Minibinder design review: a DUF4309 domain-containing protein

The target is a DUF4309 domain-containing protein from Thermoactinomycetaceae.

Target sequence: MKKLFTYSIILSTALTIAGCSSDKTPSVQANQPSQTSEQKEAASEPSTEVPTFDDNSLLTIKKLTESGKGFNSGEFGIGSSIEDIQKKWGKPSASPNSSSKDSTYTYNNKATEFKVTGGQITTISYYASDLIQFTSKDIISKLGEPTNKQESETKTMLTYQMGGYKVVFICQNNGSDEYKLQAIDVMK

Starting minibinder: DSDDDEYVEYNLNIFLVDKKGRSTRVSVDVEAKEGETVEVEAEGKRFRFVAKDSPFTFLRYKQ

In silico complex, binder last:
Amino acid sequence: MKKLFTYSIILSTALTIAGCSSDKTPSVQANQPSQTSEQKEAASEPSTEVPTFDDNSLLTIKKLTESGKGFNSGEFGIGSSIEDIQKKWGKPSASPNSSSKDSTYTYNNKATEFKVTGGQITTISYYASDLIQFTSKDIISKLGEPTNKQESETKTMLTYQMGGYKVVFICQNNGSDEYKLQAIDVMK
Amino acid sequence: DSDDDEYVEYNLNIFLVDKKGRSTRVSVDVEAKEGETVEVEAEGKRFRFVAKDSPFTFLRYKQ
Repeated sequence: MKKLFTYSIILSTALTIAGCSSDKTPSVQANQPSQTSEQKEAASEPSTEVPTFDDNSLLTIKKLTESGKGFNSGEFGIGSSIEDIQKKWGKPSASPNSSSKDSTYTYNNKATEFKVTGGQITTISYYASDLIQFTSKDIISKLGEPTNKQESETKTMLTYQMGGYKVVFICQNNGSDEYKLQAIDVMK
Repeated sequence: DSDDDEYVEYNLNIFLVDKKGRSTRVSVDVEAKEGETVEVEAEGKRFRFVAKDSPFTFLRYKQ
């Protein structure tokens, strides 16, 4: 029963959908910041803490990877305690989604997601929407040849080994011959 | 059938992008055979995914 098993996994994420699945919630959140700047400032949350990603950011993330940090992970890096992150940043944007020993903690206001094993960060993912300005060719042009390149019909993953850590640029085509950057993952 | 033992775990990353460019990420792990169409629901929306070539899949939806 191939599809039934797949839907069992989807049911496991139904709590996420129920908690965050309201179309009203995304639309209301989207309209709040743009329509009522006074209200947004008065009720201010750190929901706008996503920096611009430009050409220099590619060099910056390579440097940050040497310390096991993501582009917008602040003081936290690979091996940091998720408990400490929650104390400083507050609640994640959704309840942790866990299907095994691993849990993910997503901070949409920072466009950052942490994968956690045994209470410690093992992967830091950055997924700001302005990443799609860059292609895999742009990344290679700026950073040089990757340590490893994994290609498929729809995806190109560029890995740069930076000391004891690596950064992976995950690029995907969307029906074109360009592989656009979707996410940047830092891990050991 | 030789395909029965070839389920692959796919990590679906659904990015919901609002008018201001802010992304909400929903990650779902699903098992599927290559070529299989899978439906998932996230944030009250349905997404169709054709399992192929790579276990990582990005679905981008603009409000």

All structures and outcomes here are model predictions, and none has been checked by experiment.

The first design combines R25H and E31D. The binder's Arg25 lies against the target's Glu113 and Tyr127, forms a salt bridge with Glu113, and hydrogen-bonds to Ser125 and, through a backbone bond, to Asn108. The binder's Glu31 rests on the target's Phe5 and makes a backbone hydrogen bond to Thr6. The variant's predicted affinity sinks far below that of the starting design, and it cannot be placed reliably on the target. Histidine probably lacks the reach and charge to replace arginine here, though E31D may share the blame.

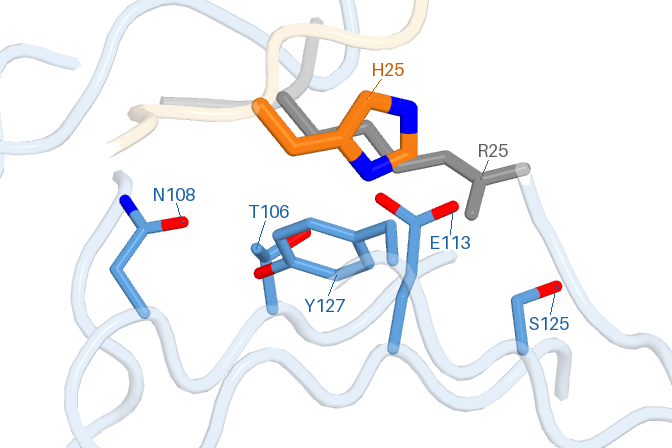
R25H is shown beside the target's Asn108, Glu113, Ser125 and Tyr127, with the old side chain gray, the new one orange and target residues blue. Each close-up shows one of several predicted models, with close polar atoms joined by dashes; the description keeps to bonds found in a majority of the models.

R22I and D53M come next. The binder's Arg22 has no lasting contact, while its loop residue Asp53 hydrogen-bonds to the target's Ser152 and Thr154 and to the backbone of Glu153 and Thr154. The computed affinity trails that of the starting design by a wide margin, with no dependable binding arrangement. Methionine cannot reproduce that polar network, which may matter more than relieving the repulsion between Asp53 and Glu153.

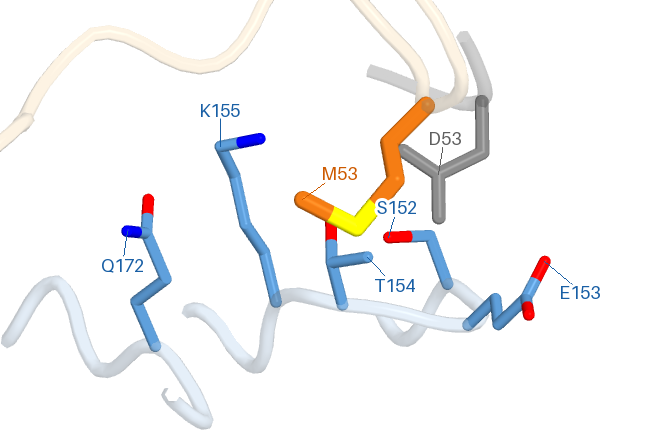
D53M, overlaid on the earlier pose, is shown with the target's Ser152, Glu153 and Thr154.

V30Y and E36K change two binder strand residues, neither in steady contact with the target. With these mutations in place, the binder is predicted to underperform the starting design badly, and its position becomes uncertain. Lost contacts do not explain this, although the added bulk or the reversed charge could be responsible.

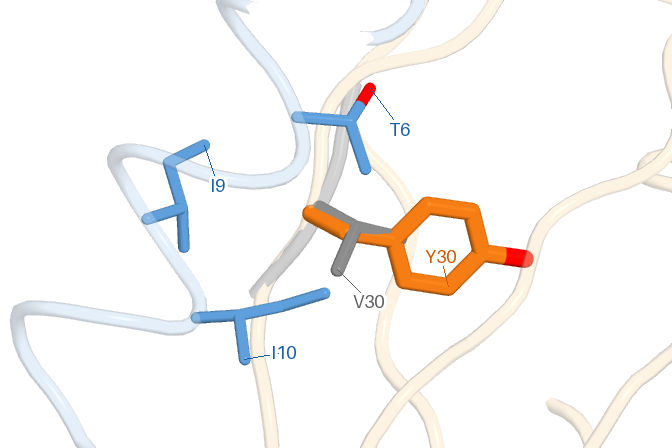
V30Y, overlaid on the earlier pose, is shown with the target's Thr6, Ile9 and Ile10.

S23Q alone replaces a small binder residue that sits against the target's Tyr127. In terms of predicted binding, the mutation makes the binder inferior to the starting design. No clear pose emerges, and the space beside the tyrosine ring may be too tight for glutamine.

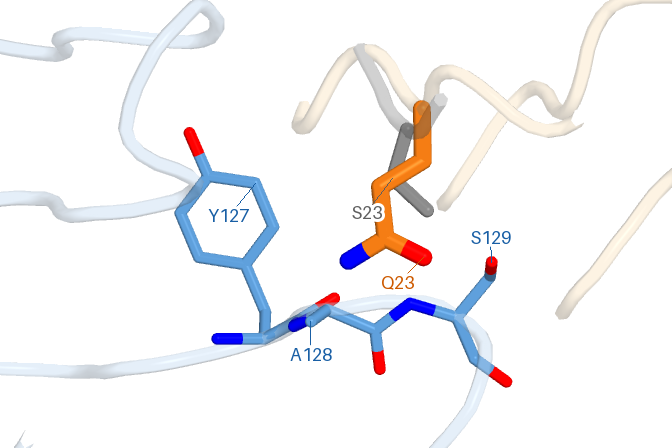
S23Q, overlaid on the earlier pose, is shown with the target's Tyr127, Ala128 and Ser129.

K19Q, E43R and K52H all fall in binder loops. Lys19 and Glu43 have no consistent partners, and Lys52 only grazes the target's Glu153 and Thr154. The prediction for binding is a large loss, with no settled placement on the target. Each mutation alters charge, but such sparse contacts do not account for the result.

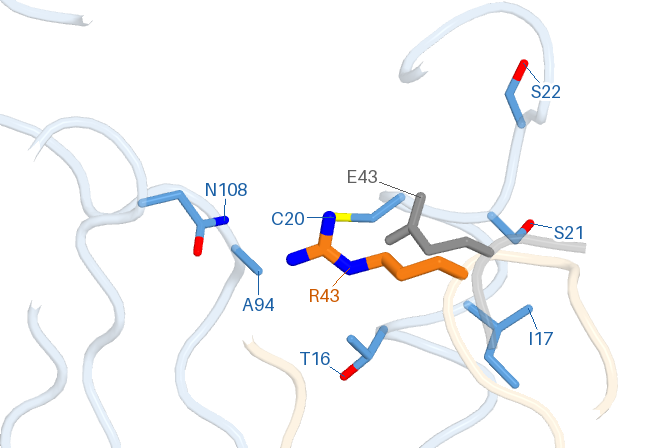
E43R, overlaid on the earlier pose, is shown with the target's Thr16, Ile17 and Cys20.

Another design brings together N11D, E36D and T57Y. The binder's Asn11 and Glu36 make no steady contact, and its Thr57 brushes the target's Lys155 and Gln172. For binding, the combination is predicted to be beneficial relative to the starting design. The pose shifts and Asp36 comes to rest against the target's Lys3, while Asp11 stays free and Tyr57 keeps the same light contacts. An acid near that lysine is plausibly helpful, but no one mutation can be credited. All three carry forward in the best design so far.

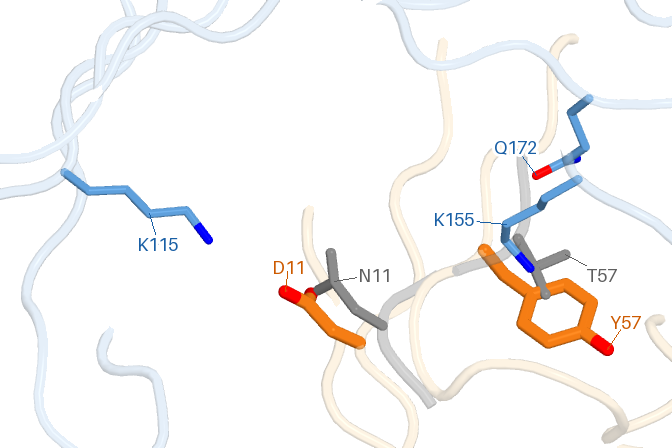
T57Y and N11D are shown with the target's Lys115, Lys155 and Gln172.

S23L, E41L and F58L each introduce a leucine. The binder's Ser23 touches the target's Tyr127, and its Glu41 now pairs backbone to backbone with the target's Tyr7. The binder's Phe58 lies across Ile170, Gln172, Gln182 and Ala183 of the target, with a backbone hydrogen bond to Gln172. This variant's affinity probably falls far below the best design so far, and its pose is unresolved. Leucine may cover less surface than the ring at 58 or crowd position 23, as glutamine seems to.

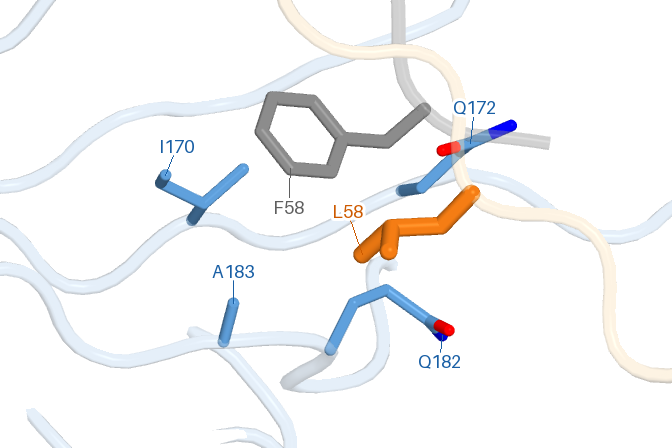
F58L is shown with the target's Ile170, Gln172, Gln182 and Ala183.

D29E, E31L and D36N are tried together. The binder's Asp29 has no regular partner, its Glu31 makes a backbone hydrogen bond to the target's Tyr7, and its Asp36 meets the target's Lys3. The modelled affinity lags far behind that of the best design so far, and no trustworthy complex results. Removing two acids near the target's lysine-bearing N-terminus could be the cause, but the effects cannot be separated.

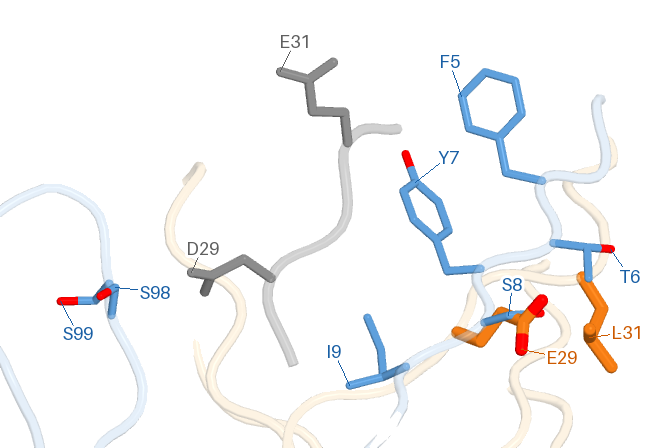
D29E and E31L, overlaid on the earlier pose, are shown with the target's Phe5, Thr6, Tyr7 and Ser8.

R22G and E41D shorten two binder residues: Arg22, which skims the target's Glu45, and Glu41, whose backbone pairs with the target's Tyr7. With both in place, the binder is expected to underperform the best design so far. Asp41 keeps the backbone bond, but Gly22 makes no steady contact, the pose moves, and the binder's Phe58 loses touch with the target's Ala183. Glycine and aspartate both favor strands poorly, so a less stable sheet is one possible reason.

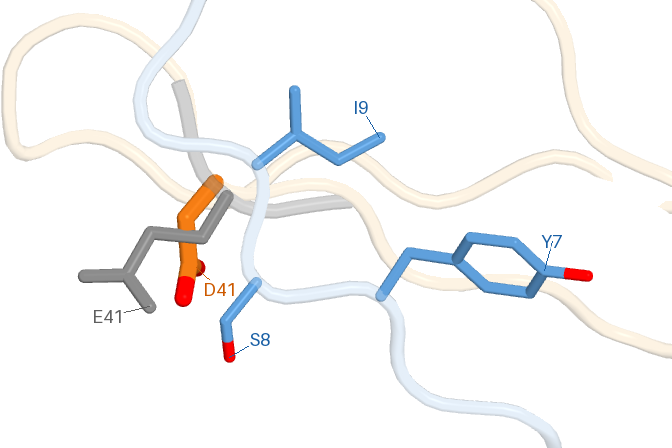
E41D is shown with the target's Tyr7, Ser8 and Ile9.

The next design carries T24E, E39K and F58H. The binder's Thr24 leans on the target's Asn108, its Glu39 pairs with the backbone of the target's Phe5 and Tyr7, and its Phe58 covers the patch around Ile170. These mutations presumably make binding much inferior to that of the best design so far, and the placement is unreliable. Histidine's smaller, more polar ring may suit that patch poorly, although the two charge changes could also contribute.

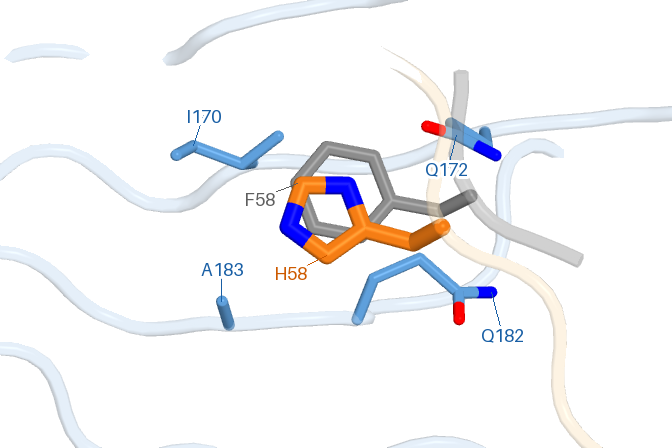
F58H is shown with the target's Ile170, Gln172, Gln182 and Ala183.

E41A and S54E accompany a repeat of F58L. The binder's Glu41 bonds to the backbone of the target's Tyr7, its Ser54 sits against the target's Lys155, and its Phe58 occupies the Ile170 patch. The computed result for binding is a heavy loss against the best design so far, without a credible pose. An acid near Lys155 does not rescue the combination. Replacing Phe58 is again a likely cause, though it is not isolated.

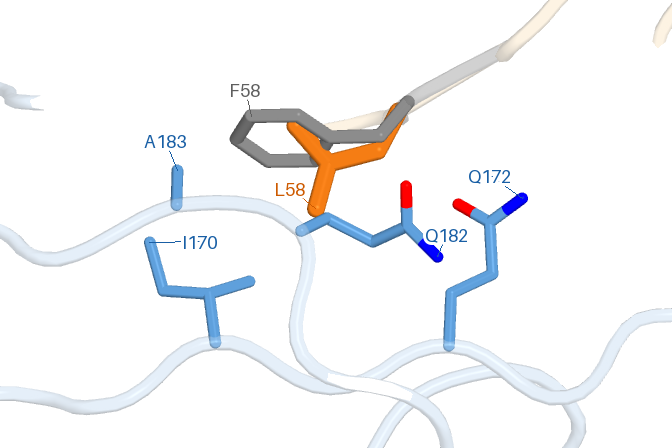
F58L in this design is shown with the target's Ile170, Gln172, Gln182 and Ala183.

R22N alone changes the binder residue that lightly touches the target's Glu45. For binding, the mutation is predicted to be largely inconsequential, and the best design so far is retained. The pose shifts and Asn22 makes an equally faint contact with the target's Ser47, suggesting that the arginine's charge contributes little.

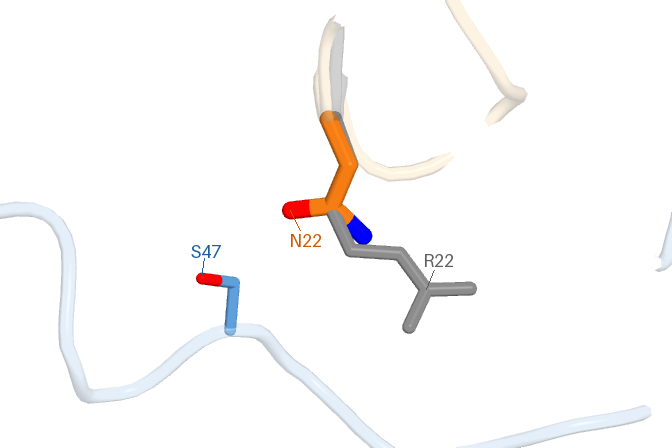
R22N is shown with the target's Ser47, with the old binder overlaid on the new pose.

D36F replaces only the binder aspartate next to the target's Lys3. The variant's affinity probably drops well below the best design so far, and the model cannot settle on a pose. This single mutation suggests that the site prefers an acid to a bulky hydrophobic ring, which also fits the poor predictions for the designs containing Lys36 or Asn36.

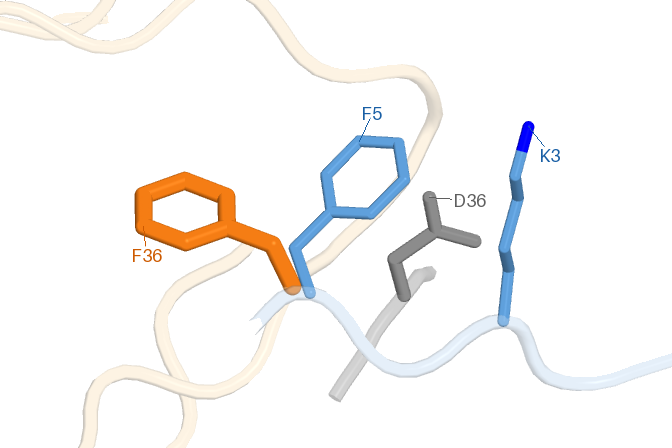
D36F, overlaid on the earlier pose, is shown with the target's Lys3 and Phe5.

S27H alters a binder strand residue that only just reaches the target's Glu113. The predicted affinity conferred by S27H exceeds that of the best design so far. The pose adjusts, and His27 both lies against Glu113 and hydrogen-bonds to it. The larger polar side chain likely bridges a gap that serine leaves open. His27 carries forward.

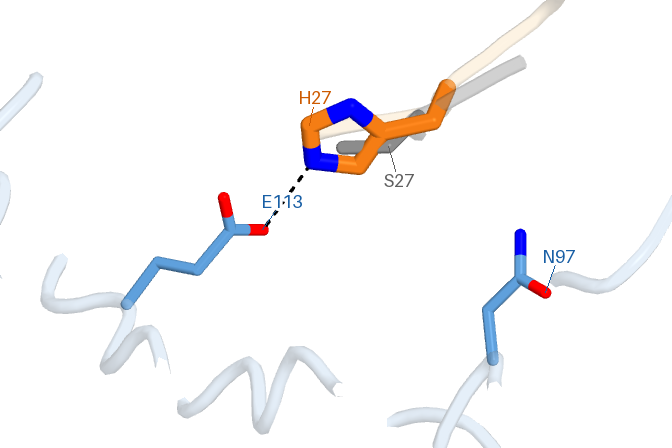
S27H is shown with the target's Asn97 and Glu113.

R22Q and Y57I are made on that background, where the binder's Arg22 rests on the target's Thr48 and its Tyr57 brushes the target's Thr154, Lys155 and Gln172. With the pair in place, the binder is predicted to outperform the best design so far. Gln22 lightly touches the target's Ser47, Asn108 and Asn109, Ile57 stays in faint contact with Lys155 and Gln172, and the binder's Tyr7 loses a hydrogen bond to the target's Lys3. The contacts do not explain the gain, though isoleucine's preference for strands might help. Both mutations are kept.

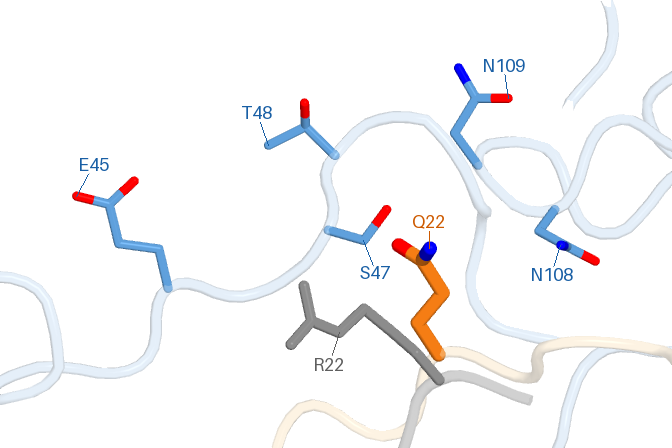
R22Q is shown with the target's Glu45, Ser47, Thr48, Asn108 and Asn109.

This design is the best overall. It differs from the start by N11D, R22Q, S27H, E36D and T57I, is predicted to bind far better, and has a confidently modelled interface.

Final minibinder: DSDDDEYVEYDLNIFLVDKKGQSTRVHVDVEAKEGDTVEVEAEGKRFRFVAKDSPFIFLRYKQ

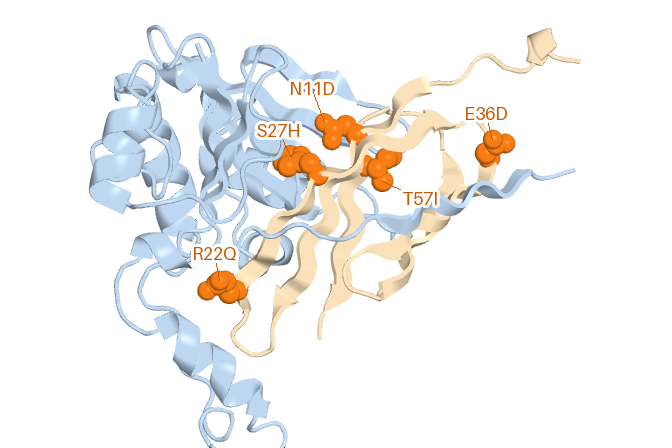
The whole final complex is shown with the target pale blue, the binder pale orange and the side chains that differ from the start as orange spheres.

The predictions favor a binder that holds several parts of this target at once. Around the target's Glu113, they favor a long cationic side chain at binder position 25 and a hydrogen-bonding histidine at 27, the only gain traced to a single mutation. Nearby, the binder's Phe15 and a small residue at 23 sit against the target's Tyr127, while its Val17 and Gly21 meet Ser129. A second region calls for the binder's Asp53 to hydrogen-bond with the target's 152–154 loop, Phe58 to cover Ile170, Gln172 and Gln182, and Arg60 to reach Ile132 and Gln182. The evidence for Arg25, Asp53 and Phe58 comes from their contacts and from combined mutations, and several of their neighbors remain untested.

At the target's N-terminus, the predictions favor backbone pairing of the binder's Thr37 and Glu39 with the target's Lys3, Phe5 and Tyr7. An acid at binder position 36 also appears preferable, although it holds no steady contact in the final model. Positions 22 and 57 seem more tolerant, with glutamine and isoleucine the best pairing tried. The changes to avoid, on these predictions, are larger side chains at 23, loss of the acid at 36, and substitutions that remove the charge at 25, the polar network at 53 or the phenyl ring at 58.